# Mutating a nanobody against a COQ10 START domain protein

The starting design was a 119-residue nanobody (VHH) that sat against the strands of its target, a coenzyme Q-binding protein COQ10 START domain-containing protein from a Euryarchaeota archaeon. All structures and binding outcomes described here were computed, not measured.

Target sequence: MPRSVTREAHFADGAAAIAWSMITTPSEWTAWMPDLKMVLRMEEGDLQPDERIITYAAIRSRPSEHHWINESSSSDHLTLRLEQEMRLDRLSLQAIDHLVHRWSRSRDEEGELFTFTIEWEFTGFIGRLFLNRIARSTFTATAQRTIENLVNAVVHLMQERGQQQPEEE

Starting nanobody: QVQLQESGGGLVQAGGSLRLSCAASGTISSINDMGWYRQAPGKQREWVAGIFDDGIIFYADFVKGRFTISRDNAKNTVFLQMNSLKPEDTAVYYCNRLPANPGRPSEPWGKGTQVTVSS

Modelled complex:
Amino acid sequence: MPRSVTREAHFADGAAAIAWSMITTPSEWTAWMPDLKMVLRMEEGDLQPDERIITYAAIRSRPSEHHWINESSSSDHLTLRLEQEMRLDRLSLQAIDHLVHRWSRSRDEEGELFTFTIEWEFTGFIGRLFLNRIARSTFTATAQRTIENLVNAVVHLMQERGQQQPEEE
Amino acid sequence: QVQLQESGGGLVQAGGSLRLSCAASGTISSINDMGWYRQAPGKQREWVAGIFDDGIIFYADFVKGRFTISRDNAKNTVFLQMNSLKPEDTAVYYCNRLPANPGRPSEPWGKGTQVTVSS
């Protein structure tokens, strides 16, 4: 069974549209996603089925290159499956059989609920419990930073727009 | 506004080397995230290499091991050392700030510098 971690945020309707646009527009990811330096697409416009997206990131000055497949997308979800990672230390990622990033949006009493889930599974048995503990800690931090950065980016953009019409107390 | 001037291109035999320079000027406090792109006749412009403000460097697969990007911050200059050149490296080479999506560069491009590699 795949393991996962999930982080959530709520947005009001106007903010929700901005947030979803940021999530579904890979060219904008470098403005808010943690540690992301560059995104490369071979397509323009809307995300396409089975489209490859390459992300270049650096964590603690260690560069990495991730090849993602748009496995499924719609107006309320986006699933990116990791096909390939290239970095100097290949051992840790060659043990992962499955790595997926999932975004979803839905409505509840507080507004639009956005979720970000990192889903993973290691191959083989040896060291699986230890690797899952390390992975859970790492992916939890990644998911937390990702959702926090999204919220901050949306709030910042909304404040720029509101500065043209300041409200009274 | 940033102004970019590429230089250092030329004609070279396969296996040869060239060093490109990109002089940047303008009103920004730093030109830290810079890259090289190229466009062969009849093809789309493609990203080649990038150097970021923290010194992190990335290369496109087709040039890894042959090209080296570097920067002289004091002179606001970015370089591309191209070794082991192949005829398929023939293109006009451009420098620019690294956009989030290199396939959609809406920023002004300079004239570039022609690199021609003969077989």
């Amino acid at each position: 069974m795949p393991r996962s971690v999930t982080r959530e945020a709520h947005f009001a309707d106007g903010a929700a549209a901005i947030a979803w646009s940021m999530i579904t527009t890979p060219s904008e990811w470098t403005a808010w996603m943690p540690d992301l330096k560059m995104v490369l697409r071979m397509e323009e416009g809307d995300l396409q089925p089975d489209e490859r997206i390459i992300t270049y990131a650096a964590i603690r000055s260690r560069p990495s290159e991730h090849h993602w497949i748009n496995e499924s997308s719609s107006s309320d979800h986006l699933t990116l499956r990791l096909e390939q990672e290239m970095r100097l230390d290949r051992l840790s990622l060659q043990a992962i059989d499955h790595l997926v990033h999932r975004w979803s949006r839905s409505r509840d009493e507080e507004g639009e609920l956005f979720t970000f889930t990192i889903e993973w599974e290691f191959t083989g048995f040896i060291g699986r419990l230890f690797l899952n503990r390390i992975a859970r800690s790492t992916f939890t931090a990644t998911a937390q930073r990702t959702i926090e950065n999204l919220v901050n980016a949306v709030v910042h953009l909304m404040q720029e727009r509101g500065q043209q019409q300041p409200e009274e107390e | 506004q940033v102004q970019l001037q590429e230089s250092g291109g030329g004609l070279v035999q396969a296996g040869g080397s060239l060093r490109l320079s990109c002089a940047a000027s303008g009103t920004i406090s730093s030109i830290n995230d810079m890259g090289w792109y190229r466009q062969a006749p009849g093809k789309q412009r493609e990203w080649v290499a990038g150097i970021f403000d923290d010194g992190i460097i990335f290369y496109a697969d087709f040039v890894k091991g042959r090209f080296t990007i570097s920067r002289d911050n004091a002179k606001n200059t970015v370089f591309l050392q191209m070794n082991s050149l192949k005829p398929e490296d023939t293109a006009v080479y451009y420098c620019n700030r690294l956009p989030a999506n290199p396939g959609r560069p809406s920023e002004p491009w300079g004239k570039g510098t022609q690199v021609t590699v003969s077989s």

Residues are numbered sequentially along each chain, not by an antibody scheme. The nanobody's CDR2 laid Phe52 on target Lys37 and Met38, Ile56 on target Ala58 and Ser61, and Phe58 on target Lys37, Tyr56 and Pro63, while its Asp54 formed a salt bridge with target Lys37. Framework Trp47 rested on target Met38 and Tyr56. In CDR3, Asn101 met target Ser27, Pro102 covered target Met38 and Leu40, and Arg104 lay against target Glu44.

Each round mutated the parent sequence, meaning the best design so far, and was judged against it.

## Round 1: F52W + P102L

F52W + P102L left predicted binding about the same, and the parent sequence was kept. Binder Trp52 covered target Lys37 and Met38 as phenylalanine had, whereas Leu102 lost proline's hold on target Met38 and Leu40. The proline contacts may have mattered little here, or the mutations may have offset each other.

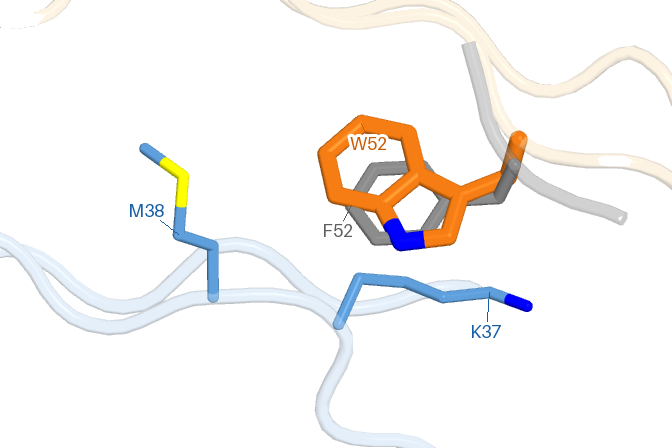
F52W beside target Lys37 and Met38, with the old side chain gray, the new one orange and target residues blue. The close-ups each come from a single predicted structure, whose polar contacts are dashed; the text goes by what most predictions agree on, which may be fewer bonds.

## Round 2: I57T + L98I

I57T + L98I was computed to be highly unfavorable and was dropped. In the parent sequence, Ile57 only grazed target Pro63, and Leu98 target Met38, yet the variant could not be placed reliably on the target. Such light contacts do not explain so large a loss.

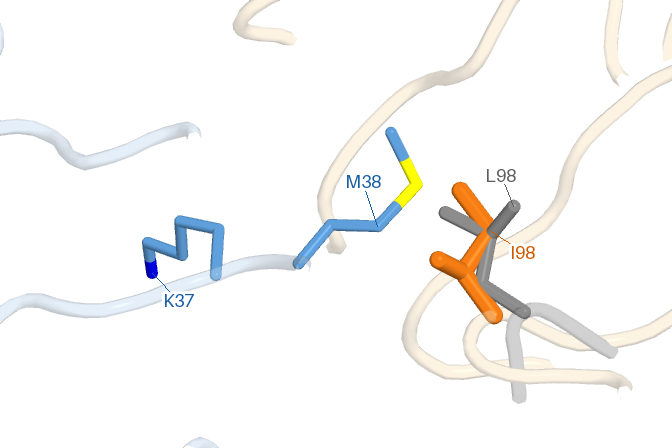
L98I near target Lys37 and Met38, with the variant laid onto the earlier pose.

## Round 3: A100H

A100H was predicted to strengthen binding and entered the parent sequence. Binder Ala100 had merely brushed target Ser27, Thr30, Met38 and Val39, whereas His100 made a backbone hydrogen bond to target Thr30. The pose shifted, bringing binder Ile56 against target Pro63. Because a backbone bond does not require histidine, the benefit may have come from how the loop was seated.

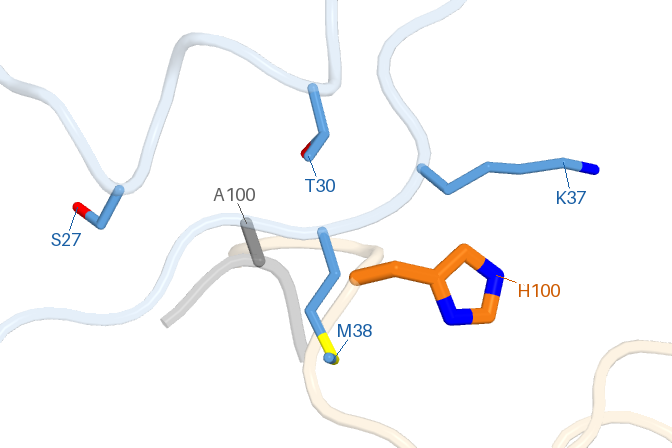
A100H with target Ser27, Thr30, Lys37 and Met38.

## Round 4: D33N + G103A

The D33N + G103A variant was superior by the score, and both mutations were carried forward. Binder position 33 had no stable target contact before or after. Ala103, unlike the glycine it replaced, settled against target Met42. The pose moved again: binder Phe58 reached target Met38 and His100 gained a hydrogen bond to target Thr30, while Trp47 left target Leu40.

Alanine offers methionine a nonpolar methyl group and restricts a flexible backbone. That is a plausible contribution, although neither mutation was tested alone.

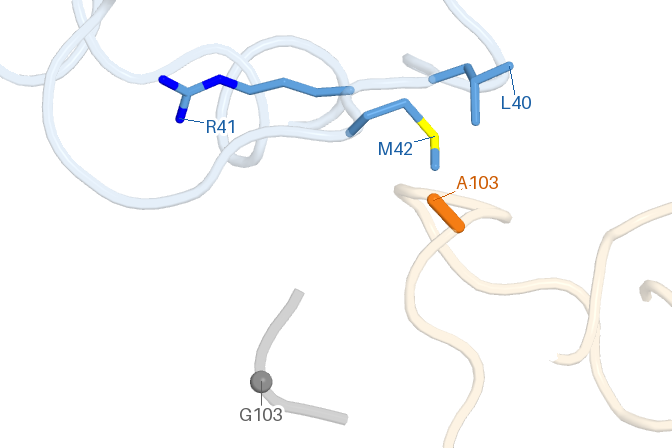
G103A with target Leu40, Arg41 and Met42, the old binder laid onto the new pose.

## Round 5: H100Y

H100Y was predicted to weaken binding, so histidine stayed. Binder Tyr100 still leaned on target Thr30 and kept the parent's backbone-to-backbone hydrogen bond with target Val39, but histidine's hydrogen bond to Thr30 was gone. The longer tyrosine may have added bulk beside the target helix without placing a polar group usefully.

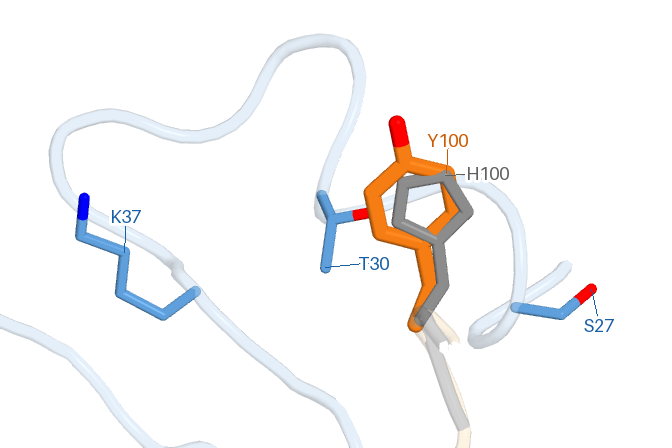
H100Y beside target Ser27, Thr30 and Lys37.

## Round 6: A103R

By the score, A103R was far inferior, and it was discarded. Binder Arg103 kept alanine's contact with target Met42 and added a hydrogen bond to the backbone of target Arg41. However, binder Asn101 and Arg104 lost their bonds to the target backbone at Arg41 and Met42, respectively, and framework Lys64 lost its salt bridge with target Glu65. The long side chain apparently gained its bond at its neighbors' expense.

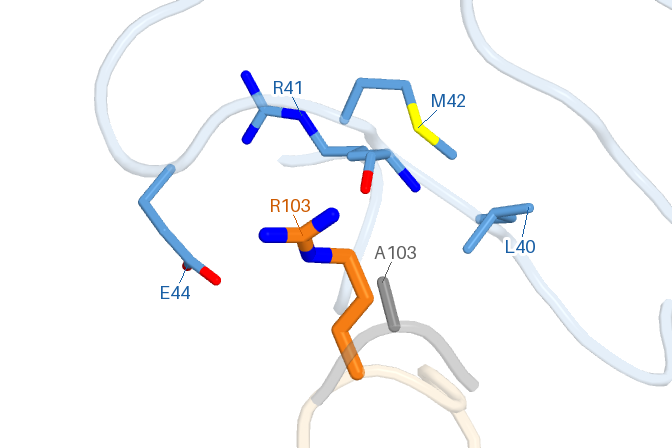
A103R among target Leu40, Arg41, Met42 and Glu44.

## Round 7: F52Y + F58S

F52Y + F58S was predicted to weaken binding greatly and was not kept. Binder Phe52 had covered target Lys37 and Met38, and Phe58 had spanned those residues plus target Tyr56, Ala57 and Pro63. The variant had no dependable pose. Serine could hardly replace so broad a nonpolar surface, though the new hydroxyl at position 52 may also have contributed.

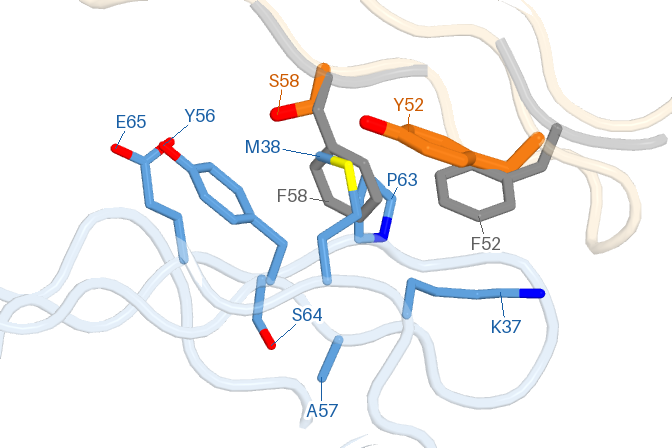
F52Y + F58S laid onto the earlier pose, near target Lys37, Met38, Tyr56 and Pro63.

## Round 8: F58M + R104I

Computation rated F58M + R104I strongly unfavorable, leaving the parent sequence unchanged. No trustworthy binding arrangement emerged. Binder Arg104 had bonded to the backbone of target Met42 and formed a salt bridge with target Glu44, roles an isoleucine side chain cannot fill. Methionine, meanwhile, lacks the flat ring of binder Phe58. Either loss could have been responsible.

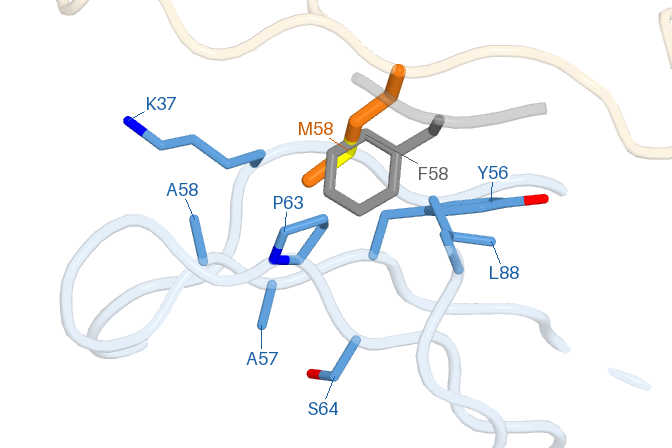
F58M with target Lys37, Tyr56, Ala57 and Pro63.

## Round 9: F58M + P99L

F58M + P99L was far inferior by the score and was set aside. Again the nanobody's placement was uncertain. Binder Pro99 had only skimmed target Met38, but its rigidity may have shaped CDR3. Every variant lacking Phe58 fared badly, suggesting that the ring mattered, although each carried a second mutation.

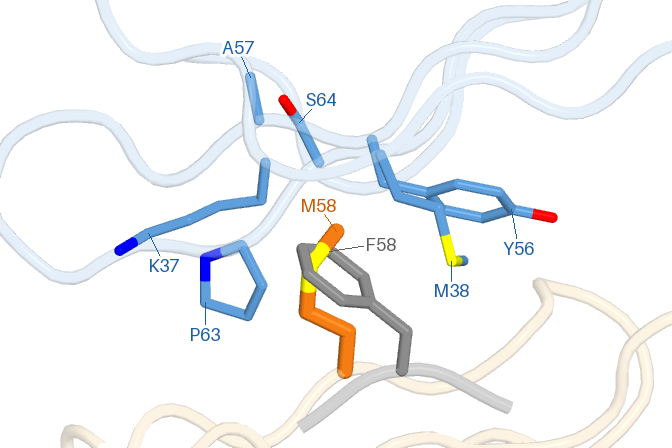
F58M beside target Lys37, Met38, Tyr56 and Pro63.

## Round 10: N101V + A103Y

With N101V + A103Y, predicted binding weakened sharply, and neither mutation was retained. Binder Asn101 had rested on target Arg41 and hydrogen-bonded to its backbone. Valine, with no polar side chain, only grazed target Thr30. Binder Tyr103 gave up target Met42 for a faint contact with target Leu157, and in the shifted pose His100 came away from target Thr30.

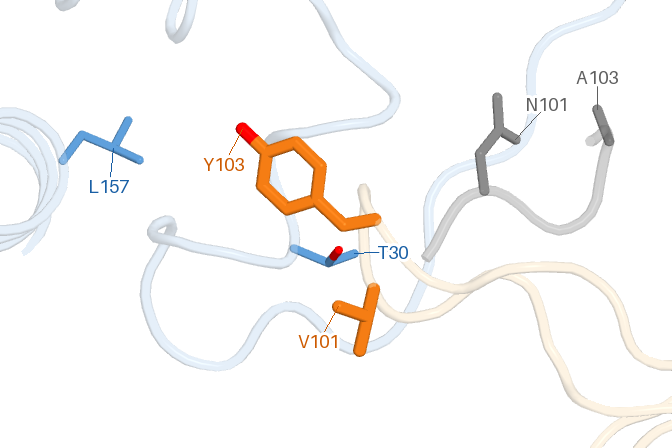
N101V + A103Y with target Thr30 and Leu157, the old binder laid onto the new pose.

## Round 11: H100A + R104H

H100A + R104H was computed to be favorable, and this variant became the parent sequence. Restoring binder Ala100 removed a hydrogen bond to target Thr30 but preserved the packing there and the backbone pairing with target Val39. Binder His104 exchanged arginine's salt bridge with target Glu44 for a hydrogen bond, and bonded to the target backbone at Arg41 as well as Met42. Binder Ile56 also gained contact with target Lys37.

A compact hydrogen-bonding ring may suit this target loop better than a long charged chain, and His100 may have become dispensable once CDR3 was seated. The two effects were not separated.

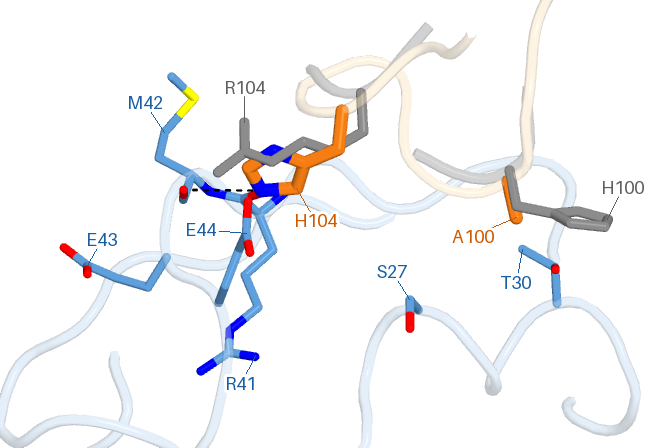
H100A + R104H with target Thr30, Arg41, Met42 and Glu44.

## Round 12: A103I

A103I proved much inferior by the score, so alanine remained. Binder Ile103 made no lasting contact with target Met42 or any other target residue, and Asn101 let go of target Arg41. Binder Ile56 traded target Lys37 for Pro63. Since nonpolar isoleucine and charged arginine both did poorly at position 103, size seemed the likelier problem.

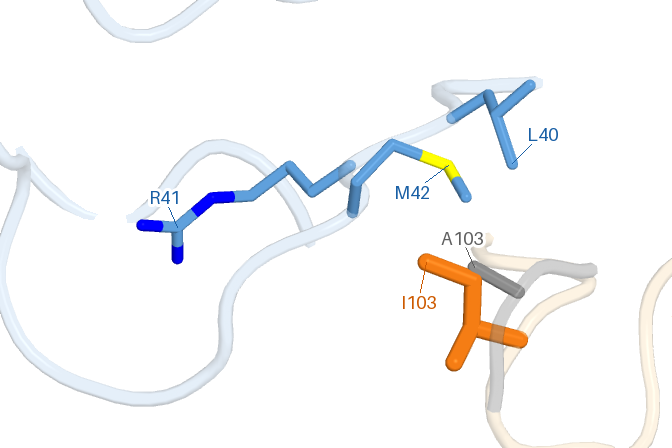
A103I near target Leu40, Arg41 and Met42.

## Round 13: N101W

N101W was predicted to weaken binding severely and was rejected. Binder Trp101 lay on target Ala31, abandoning asparagine's hydrogen bond to target Arg41. The pose changed, and binder Ala100 lost target Thr30 and Val39. New packing of binder Trp47 on target Leu40 and Pro99 on target Met38 evidently did not compensate.

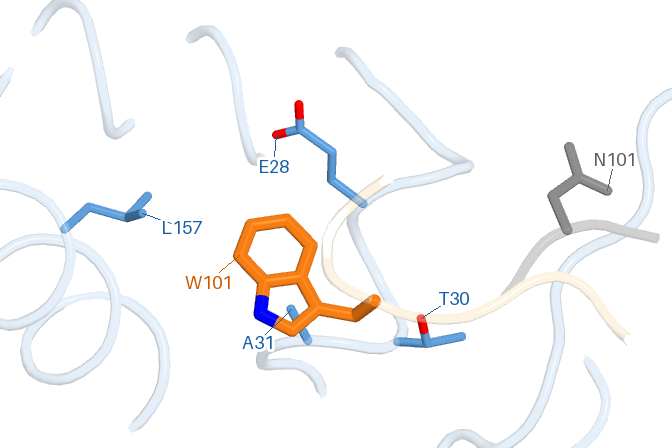
N101W with target Glu28, Thr30, Ala31 and Leu157, the old binder laid onto the new pose.

## Round 14: P102D + A103L

The computed effect of P102D + A103L was very unfavorable, and the parent sequence stood. Binder Asp102 only brushed target Ser27 and Val39, while Leu103 left target Met42 and took proline's former place on target Met38 and Leu40. Binder Asn101 and His104 lost their bonds to the backbone of target Arg41. A charge facing a nonpolar patch, extra bulk, or both may have pulled the loop out of register.

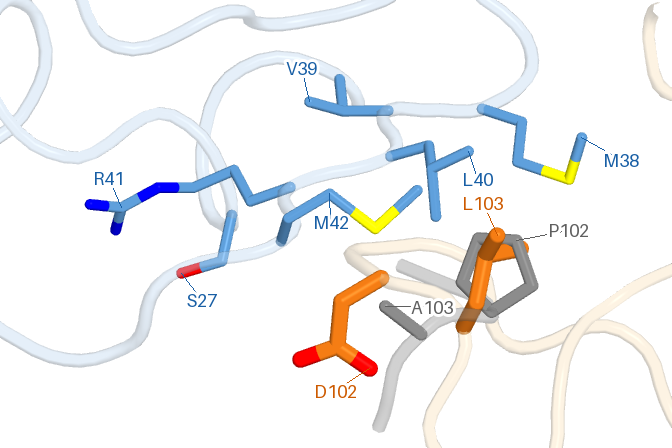
P102D + A103L with target Ser27, Met38, Val39, Leu40 and Met42.

## Round 15: P99N

P99N was computed to be roughly neutral and was not adopted. Like proline, binder Asn99 scarcely reached target Met38, and Ile56 lost its contact with target Lys37 at no clear cost. Position 99 therefore did not appear to require proline.

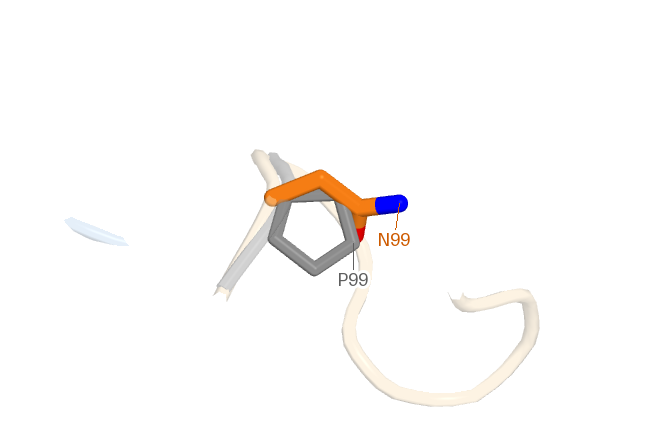
P99N, with no target residue near enough to be drawn.

## D33N + G103A + R104H in combination

The best design came from round 11 and differed from the start by D33N + G103A + R104H, position 100 having returned to alanine. It was far superior to the start by the score, and its interface was predicted with confidence.

Final nanobody: QVQLQESGGGLVQAGGSLRLSCAASGTISSINNMGWYRQAPGKQREWVAGIFDDGIIFYADFVKGRFTISRDNAKNTVFLQMNSLKPEDTAVYYCNRLPANPAHPSEPWGKGTQVTVSS

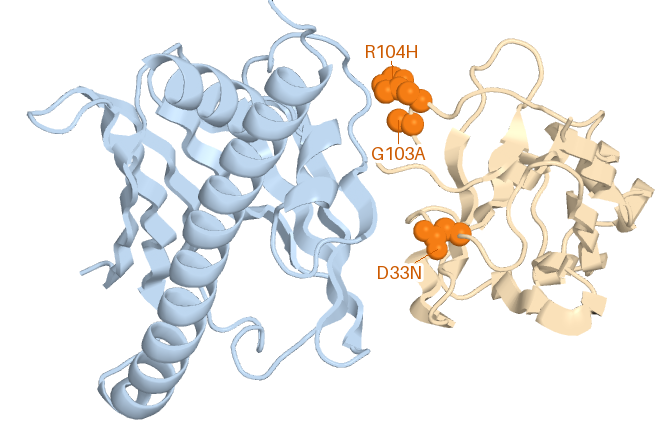
The whole final complex, target pale blue and binder pale orange, with the side chains of D33N, G103A and R104H as orange spheres.

## What this target wants from a binder

The predictions favored aromatic cover over target Lys37, Met38, Tyr56 and Pro63, supplied by binder Trp47, Phe52 and Phe58. Salt bridges from binder Asp54 to target Lys37 and from binder Lys64 to target Glu65 accompanied it. Binder Asp61 remained near the like charge of target Glu65, a possible liability that went untested.

In CDR3, they favored compact residues that followed the target backbone: Ala100 pairing with target Val39, polar Asn101 bonding to target Arg41, nonpolar Pro102 over target Met38 and Leu40, small Ala103 against target Met42, and His104 hydrogen-bonding to target Arg41, Met42 and Glu44.

The predictions argued against bulky residues at binder position 103, tryptophan at 101 and tyrosine at 100. With less certainty, because these mutations came in pairs, they also disfavored losing the ring at 58, placing a charge at 102, or making 101 or 104 aliphatic. A new contact was generally a poor trade if it cost CDR3 its hydrogen bonds to the target backbone.